# Mutating a nanobody against a PqqD family protein

The target was a PqqD family protein from an Oscillospiraceae bacterium, or possibly one domain of it. Its site combined an exposed strand with neighboring helices and loops.

Target sequence: MKLKYNFVMNKVADKTVAVAVGDDLANFGGFIKMNDTGAFIFGLLKKDITKEEIINAVMNEYEGVTKPEAEASVSEFLDQLKQSDVIE

Starting binder, a 120-residue nanobody: QVQLQESGGGLVQPGGSLRLSCAASGLSISYFSMSWYRQAPGKERELVATTSASGGSTQYADSVKGRFTISRDNAKNTVSLQMNSLKPEDTAVYYCNLLQKGDLADVNYWGQGTQVTVSS

Computed backbone of the complex, before any changes:
Amino acid sequence: MKLKYNFVMNKVADKTVAVAVGDDLANFGGFIKMNDTGAFIFGLLKKDITKEEIINAVMNEYEGVTKPEAEASVSEFLDQLKQSDVIE
Amino acid sequence: QVQLQESGGGLVQPGGSLRLSCAASGLSISYFSMSWYRQAPGKERELVATTSASGGSTQYADSVKGRFTISRDNAKNTVSLQMNSLKPEDTAVYYCNLLQKGDLADVNYWGQGTQVTVSS
Repeated sequence: MKLKYNFVMNKVADKTVAVAVGDDLANFGGFIKMNDTGAFIFGLLKKDITKEEIINAVMNEYEGVTKPEAEASVSEFLDQLKQSDVIE
Repeated sequence: QVQLQESGGGLVQPGGSLRLSCAASGLSISYFSMSWYRQAPGKERELVATTSASGGSTQYADSVKGRFTISRDNAKNTVSLQMNSLKPEDTAVYYCNLLQKGDLADVNYWGQGTQVTVSS
């Protein structure tokens, strides 16, 4: 799975905002506002990646996250992105 | 591609009524809360009305309570705003908004806006 569009990501205060760029702006005009964990996962999705690989990357990046917590959080985020036409 | 298109704006006399409609394409609105915002010249964009993704909860700005009604039709992929007893202070560009809140992200879409003018 990966992002459907080319996004630029900018830090605005304590959040990261993603918007589509170039020709993709005409096809995706939404705004995605993410916390640091969301932005980390979003960056991984710039290339084709599996859900299990994302879960492992989250557990390696953040101390104190259990596997069930990472699975739940990653699953909900990916479902959200799919429902919002952000990922394939 | 995702698009939001507002319609139903126009010129109306005080005390009149208008019905705004927002049609979404490229996604299902069933996953999103939907809101109407308005912005008058020289003022900040303000929330007018919102309806939850389930349709079970609605909220209104105090200035429009009892006069405006938000409704959604997931089968037609539309949200509407019935505006009754219109006043000159309701004059603004009205915008449709879709929002999906999540623990890690919020995803927003905005429409282009439709002008409502309430004038004698």

Numbering runs sequentially along each chain, without an antibody scheme. The target's strand spanned G30 to M34, and one helix supplied S73, E76, F77, Q80, L81, Q83 and S84. The binder met them mainly through its CDR3 loop (positions 100 to 109 at the interface), with help from CDR1.

All structures and binding outcomes here came from computation, and none was measured. Each variant was built on the running best, initially the starting binder.

## L104I

The binder's L104 packed against target T37, G38 and F77, and its backbone hydrogen-bonded to that of N35. In the L104I variant, the predicted hold on the target was weaker. Isoleucine traded packing on T37 for N35, and binder D103 lost its backbone bond to N35. Branching so near the backbone may have disturbed the loop.

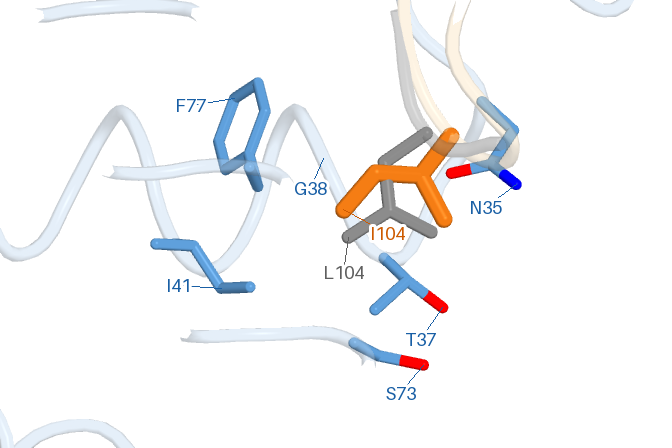
L104I beside target N35, T37, G38 and F77, with the old side chain gray, the new one orange and target residues blue. The close-ups each come from a single predicted structure, whose polar contacts are dashed; the description keeps to bonds found in a majority of the models.

## L104F

The same leucine, lying against target T37, G38 and F77, became phenylalanine. When modelled, L104F neither helped nor hurt binding. The ring kept those contacts and reached target S73, while binder V107 slipped off target Q80. There seemed to be room for bulk, but little reward.

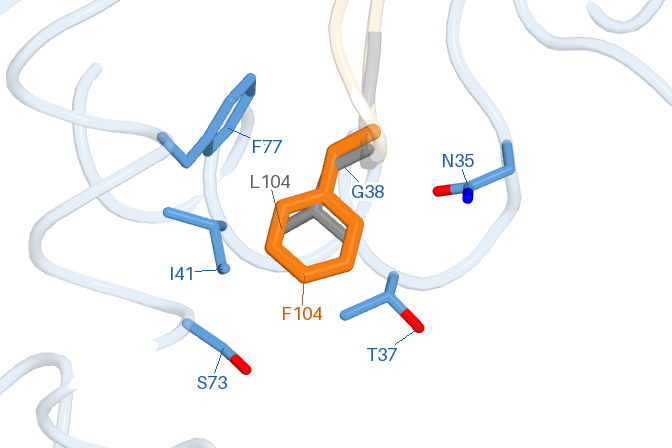
L104F with target T37, G38, S73 and F77.

## Q100S and Y109S

Binder Q100 hydrogen-bonded to target Q80, Q83 and S84, while Y109 rested on F28 and G30 and bonded to the S84 backbone. Swapping in two serines left a far weaker predicted binder. No reliable binding arrangement emerged, so new contacts could not be read. Shortening both side chains probably removed too much support.

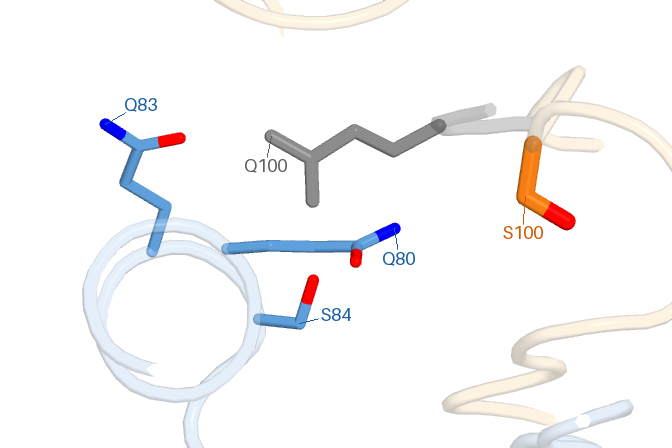
Q100S, overlaid on the earlier design's pose, with target Q80, Q83 and S84.

## D106E and N108W

Binder D106 and N108 paired backbone to backbone with target K33 and F31, and N108 also packed on F31. Against the running best, the D106E and N108W variant won on predicted affinity. The pairing survived, the longer glutamate formed a salt bridge with K33, and tryptophan lay against F31, which binder W110 no longer touched. Charge pairing or aromatic packing could have explained the gain. Both mutations were carried forward.

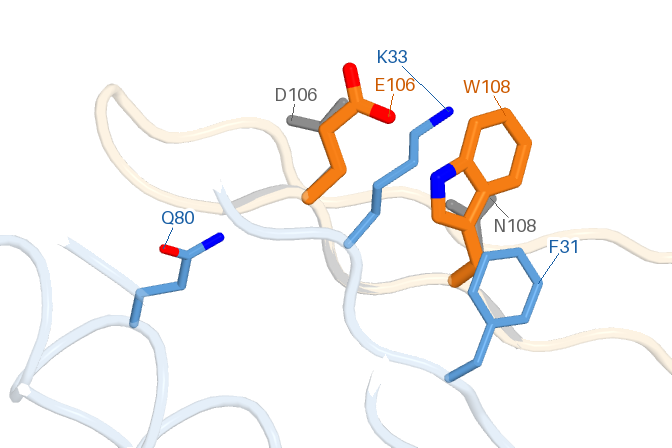
D106E and N108W with target F31 and K33.

## Y31L, Q100S and E106Y

Binder Y31 packed on target Q83, Q100 bonded to Q80, Q83 and S84, and E106 paired with K33. Together, Y31L, Q100S and E106Y seemed highly unfavorable to predicted binding. Leucine still touched Q83, but serine bonded only to Q80, the salt bridge vanished, and binder F32 left target S84. Several lost polar contacts probably added up.

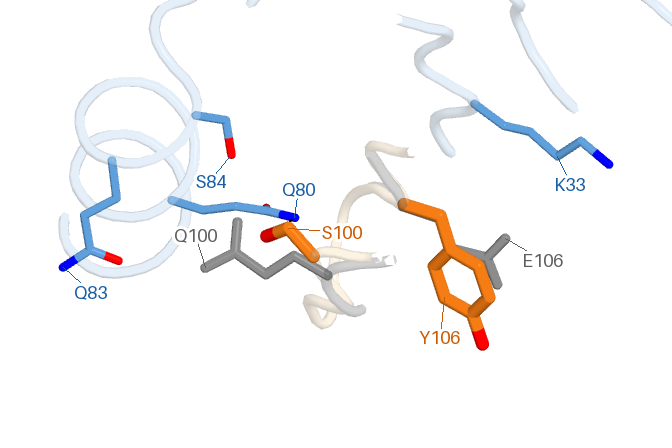
E106Y and Q100S with target K33, Q80, Q83 and S84.

## Y31D

Here only binder Y31, the CDR1 ring resting on target Q83, was changed. Y31D was a loss for computed binding. Aspartate hardly reached Q83, suggesting that a short, charged group could not replace the ring's broad surface.

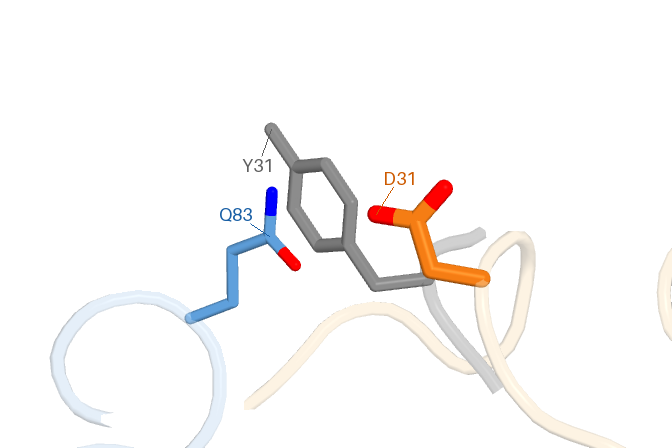
Y31D with target Q83.

## L27N and G102I

Binder L27 and G102 only grazed target Q83 and Q80, respectively. In the L27N and G102I variant, the modelled grip was weaker. Asparagine bonded to the Q83 backbone, and isoleucine packed on target E76, F77 and Q80. However, binder V2 lost target N27 and D85, and binder F32 lost S84. The new contacts may have come at the cost of shifting the binder.

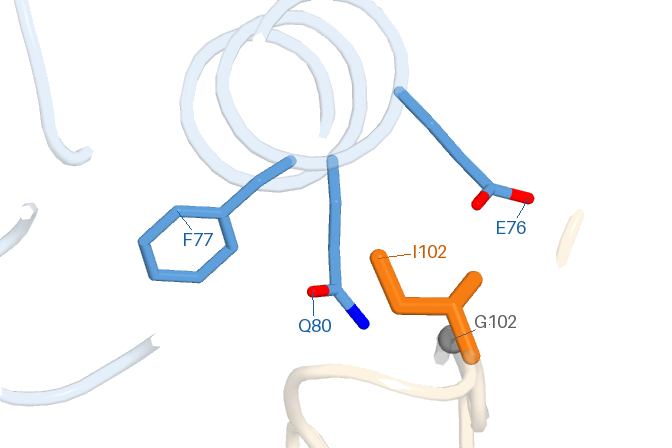
G102I with target E76, F77 and Q80.

## W108Y

Binder W108 met target F31 through both backbone and ring. Binding was computed for W108Y, which made little difference. Tyrosine kept both contacts, added target K33 and let binder W110 touch F31 again. Either aromatic ring apparently suited this spot.

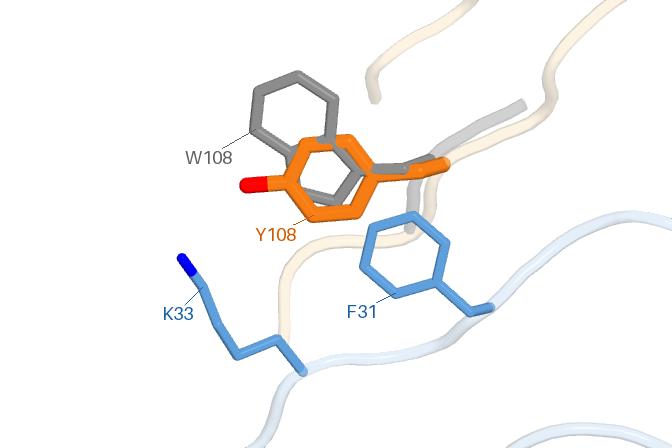
W108Y with target F31 and K33.

## Q100H

Binder Q100 lay against target Q80 and hydrogen-bonded to Q83 and S84. With Q100H swapped in, the design ended up a stronger predicted binder. Histidine kept the Q80 contacts and the Q83 bond, but lost the S84 bond. The contacts alone did not explain the gain, though a rigid polar ring may have fitted the helix better. Q100H joined the running best.

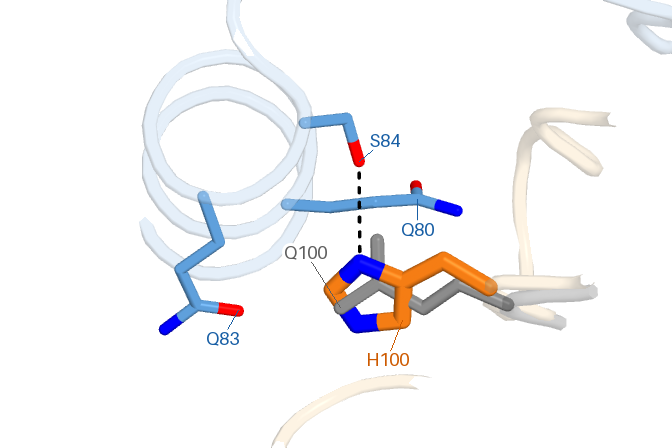
Q100H with target Q80, Q83 and S84.

## G26K, G102A and W108F

Binder G26 and G102 brushed target D85 and Q80, while W108 packed on F31. Against the running best, the G26K, G102A and W108F variant lost on predicted affinity. Lysine found no lasting partner, alanine still only brushed Q80, and phenylalanine packed on F31 and K33. Since the ring behaved like the tolerated tyrosine, losing flexible glycines was a plausible but unproven cause.

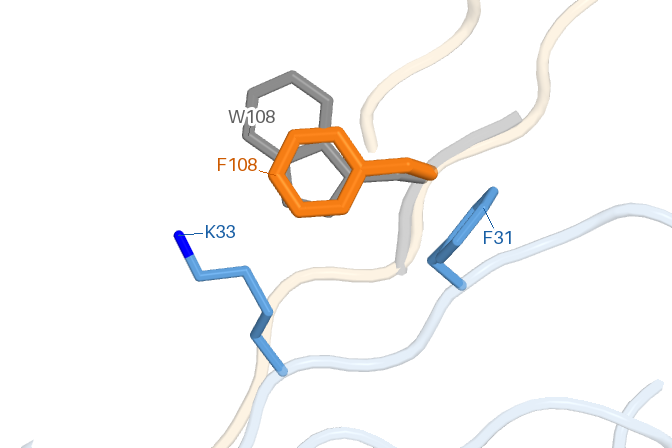
W108F with target F31 and K33.

## H100Y and A105V

Binder H100 engaged target Q80 and Q83, and A105 nestled against target M34 and F77. Placed in the running best, H100Y and A105V appeared unfavorable to modelled binding. Tyrosine added packing on Q83 and valine on Q80, but binder L104 lost target G38. The extra bulk may have nudged the loop out of place.

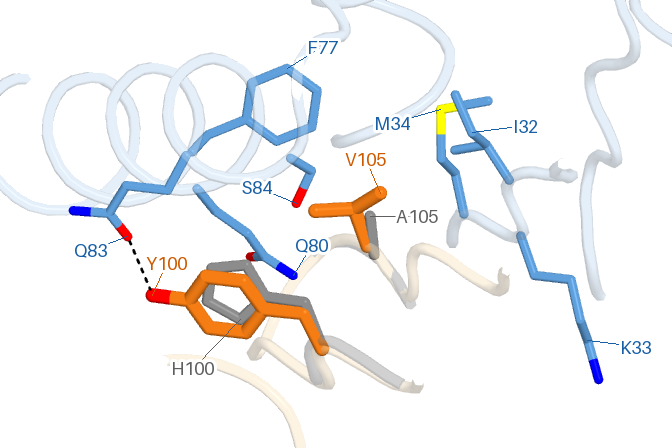
A105V and H100Y with target M34, F77, Q80 and Q83.

## A105L

Binder A105, against target M34 and F77, was next changed alone. A105L was a predicted loss for binding. Leucine reached target I32, Q80 and L81 but left M34, and binder L104 again lost G38. As with valine, a larger side chain seemed to disturb its neighbor, outweighing the added packing.

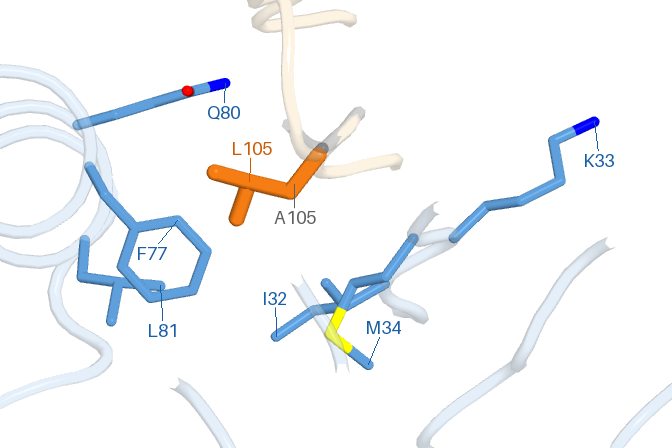
A105L with target I32, M34, F77, Q80 and L81.

## H100T

Binder H100 packed on target Q80 and hydrogen-bonded to Q83. In the H100T variant, the binder's computed hold was weaker. Only the backbone bond to Q80 remained. Like serine, threonine was probably too short to span this stretch of helix.

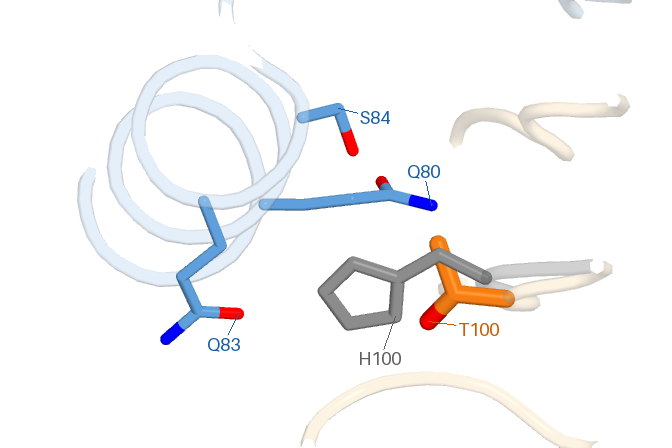
H100T with target Q80, Q83 and S84.

## D103S and L104N

Binder D103 bonded to target N35 through its backbone and sat near the like-charged E76, while L104 packed on T37, G38 and F77. Binding was modelled for D103S with L104N and came out about level. Serine bonded to E76, and asparagine's side chain to N35 and S73, while binder A105 left target M34. Polar gains may have balanced lost hydrophobic packing.

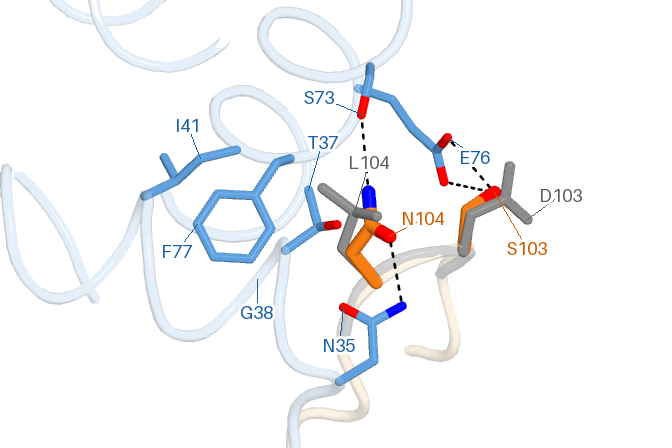
L104N and D103S with target N35, S73, E76 and F77.

## L104N, V107L and Y109F

Binder L104 touched target T37, G38 and F77, V107 touched I32 and S84, and Y109 covered F28 and G30 while bonding to S84. With L104N, V107L and Y109F swapped in, the design was predicted to bind much like the running best. Asparagine again bonded to N35 and S73, leucine added Q80 and L81, and phenylalanine packed on S84 without bonding. Tyrosine's hydroxyl looked dispensable, at least in this combination.

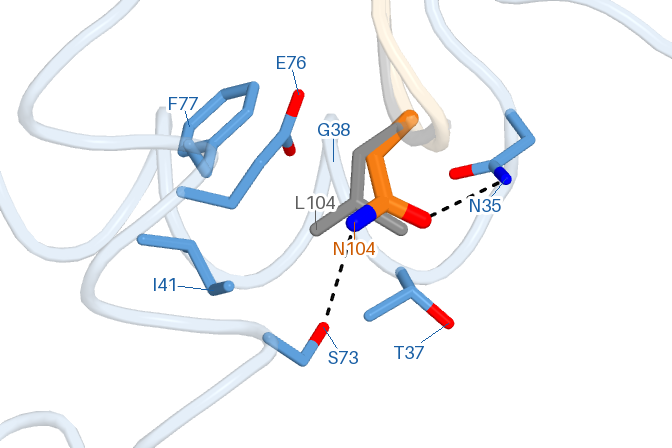
L104N with target N35, T37, S73 and F77.

## Y109I

Binder Y109 lay on target F28 and G30, reaching the S84 backbone. Against the running best, Y109I tied on predicted affinity. Isoleucine kept only F28, but binder W110 and V2 gained backbone bonds to target G29 and N27. Closer backbone pairing perhaps made up for the missing ring.

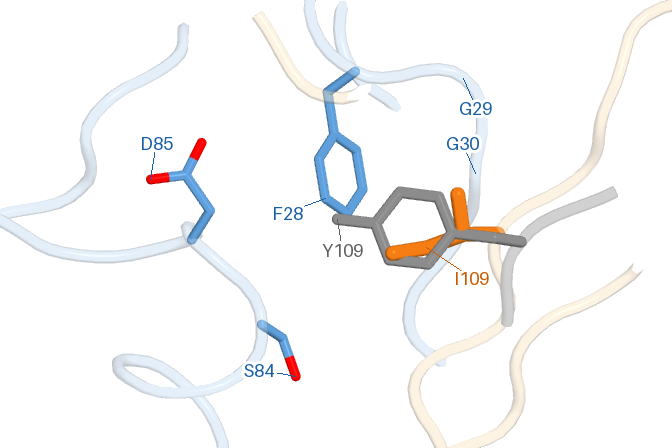
Y109I with target F28, G29, G30 and S84.

## M34L, L104N and Y109I

The binder's own M34, in CDR1, had no consistent target contact. Its L104 packed on target T37, G38 and F77, and Y109 on F28 and G30. Together, M34L, L104N and Y109I seemed favorable to predicted binding. The new leucine stayed off the target, asparagine bonded to N35 and S73, isoleucine touched F28, and binder W110 paired with target G29.

Y109I alone had tied, as had earlier combinations containing L104N. The gain could have reflected their cooperation or an indirect effect of M34L, which was never tried alone. All three were carried forward.

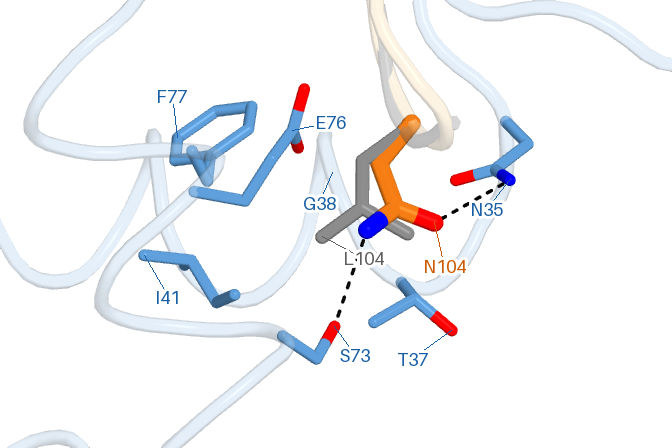
L104N with target N35, T37, S73 and F77.

## G26S and V107I

Binder G26 skimmed target D85, and V107 packed on I32, Q80 and S84. G26S with V107I was binding-neutral in the prediction. Serine bonded to D85 and isoleucine added target L81, but these additions were apparently too modest to matter.

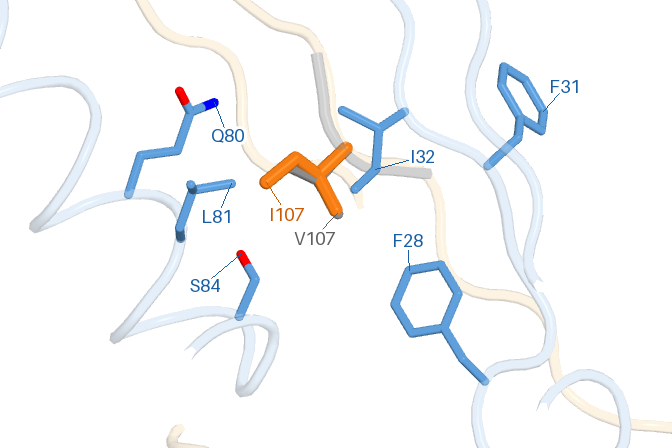
V107I with target I32, Q80, L81 and S84.

## Y31S, F32G and I109V

Binder Y31, F32 and I109 packed on target Q83, S84 and F28, respectively. In the Y31S, F32G and I109V variant, the predicted hold was weaker. Serine bonded to Q83 while binder H100 lost its bond there, glycine made no stable contact, and valine left F28. Shrinking all three side chains probably sacrificed too much packing.

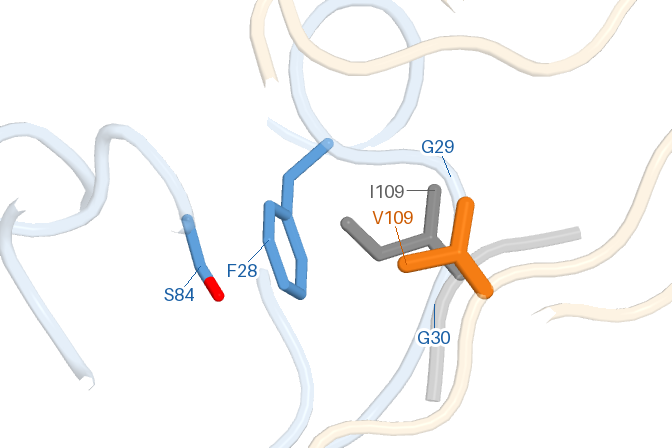
I109V with target F28, G29 and G30.

## What the target wants from a binder

The best design carried M34L, Q100H, L104N, D106E, N108W and Y109I. Its predicted binding was far better than the starting binder's, with a confidently modelled interface.

Final sequence: QVQLQESGGGLVQPGGSLRLSCAASGLSISYFSLSWYRQAPGKERELVATTSASGGSTQYADSVKGRFTISRDNAKNTVSLQMNSLKPEDTAVYYCNLLHKGDNAEVWIWGQGTQVTVSS

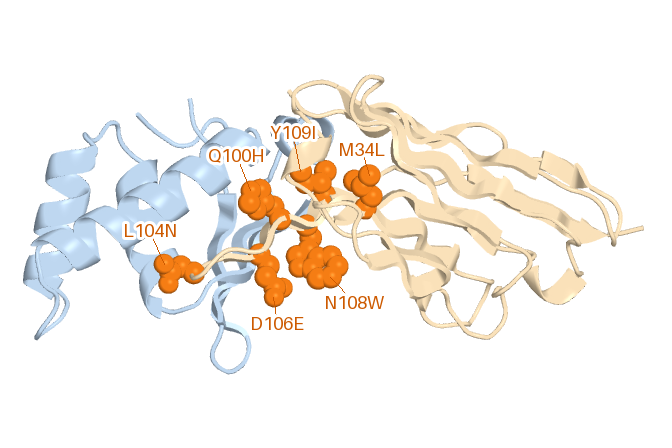
The final complex, with the target pale blue, the binder pale orange and side chains that differ from the start as orange spheres.

The predictions favored a CDR3 running along the target's strand, with binder positions 104, 106, 108 and 110 pairing backbone to backbone with target N35, K33, F31 and G29. They favored an aromatic ring at 108 together with glutamate at 106, although the salt bridge to K33 was absent from the final model.

Against the helix, they preferred histidine at binder 100 for target Q80 and Q83, a small alanine at 105 beside F77, and a medium hydrophobic residue at 107. Position 104 accepted leucine, phenylalanine or an asparagine bonding to target N35 and S73. Isoleucine sufficed at 109 to cover target F28, and the aromatic binder residues Y31 and F32 were best left on target Q83 and S84.

The predictions argued against short side chains at binder 31 and 100, isoleucine at 104, bulk at 105 and, less certainly, replacing G102. Added contacts often brought no predicted gain when others were lost nearby.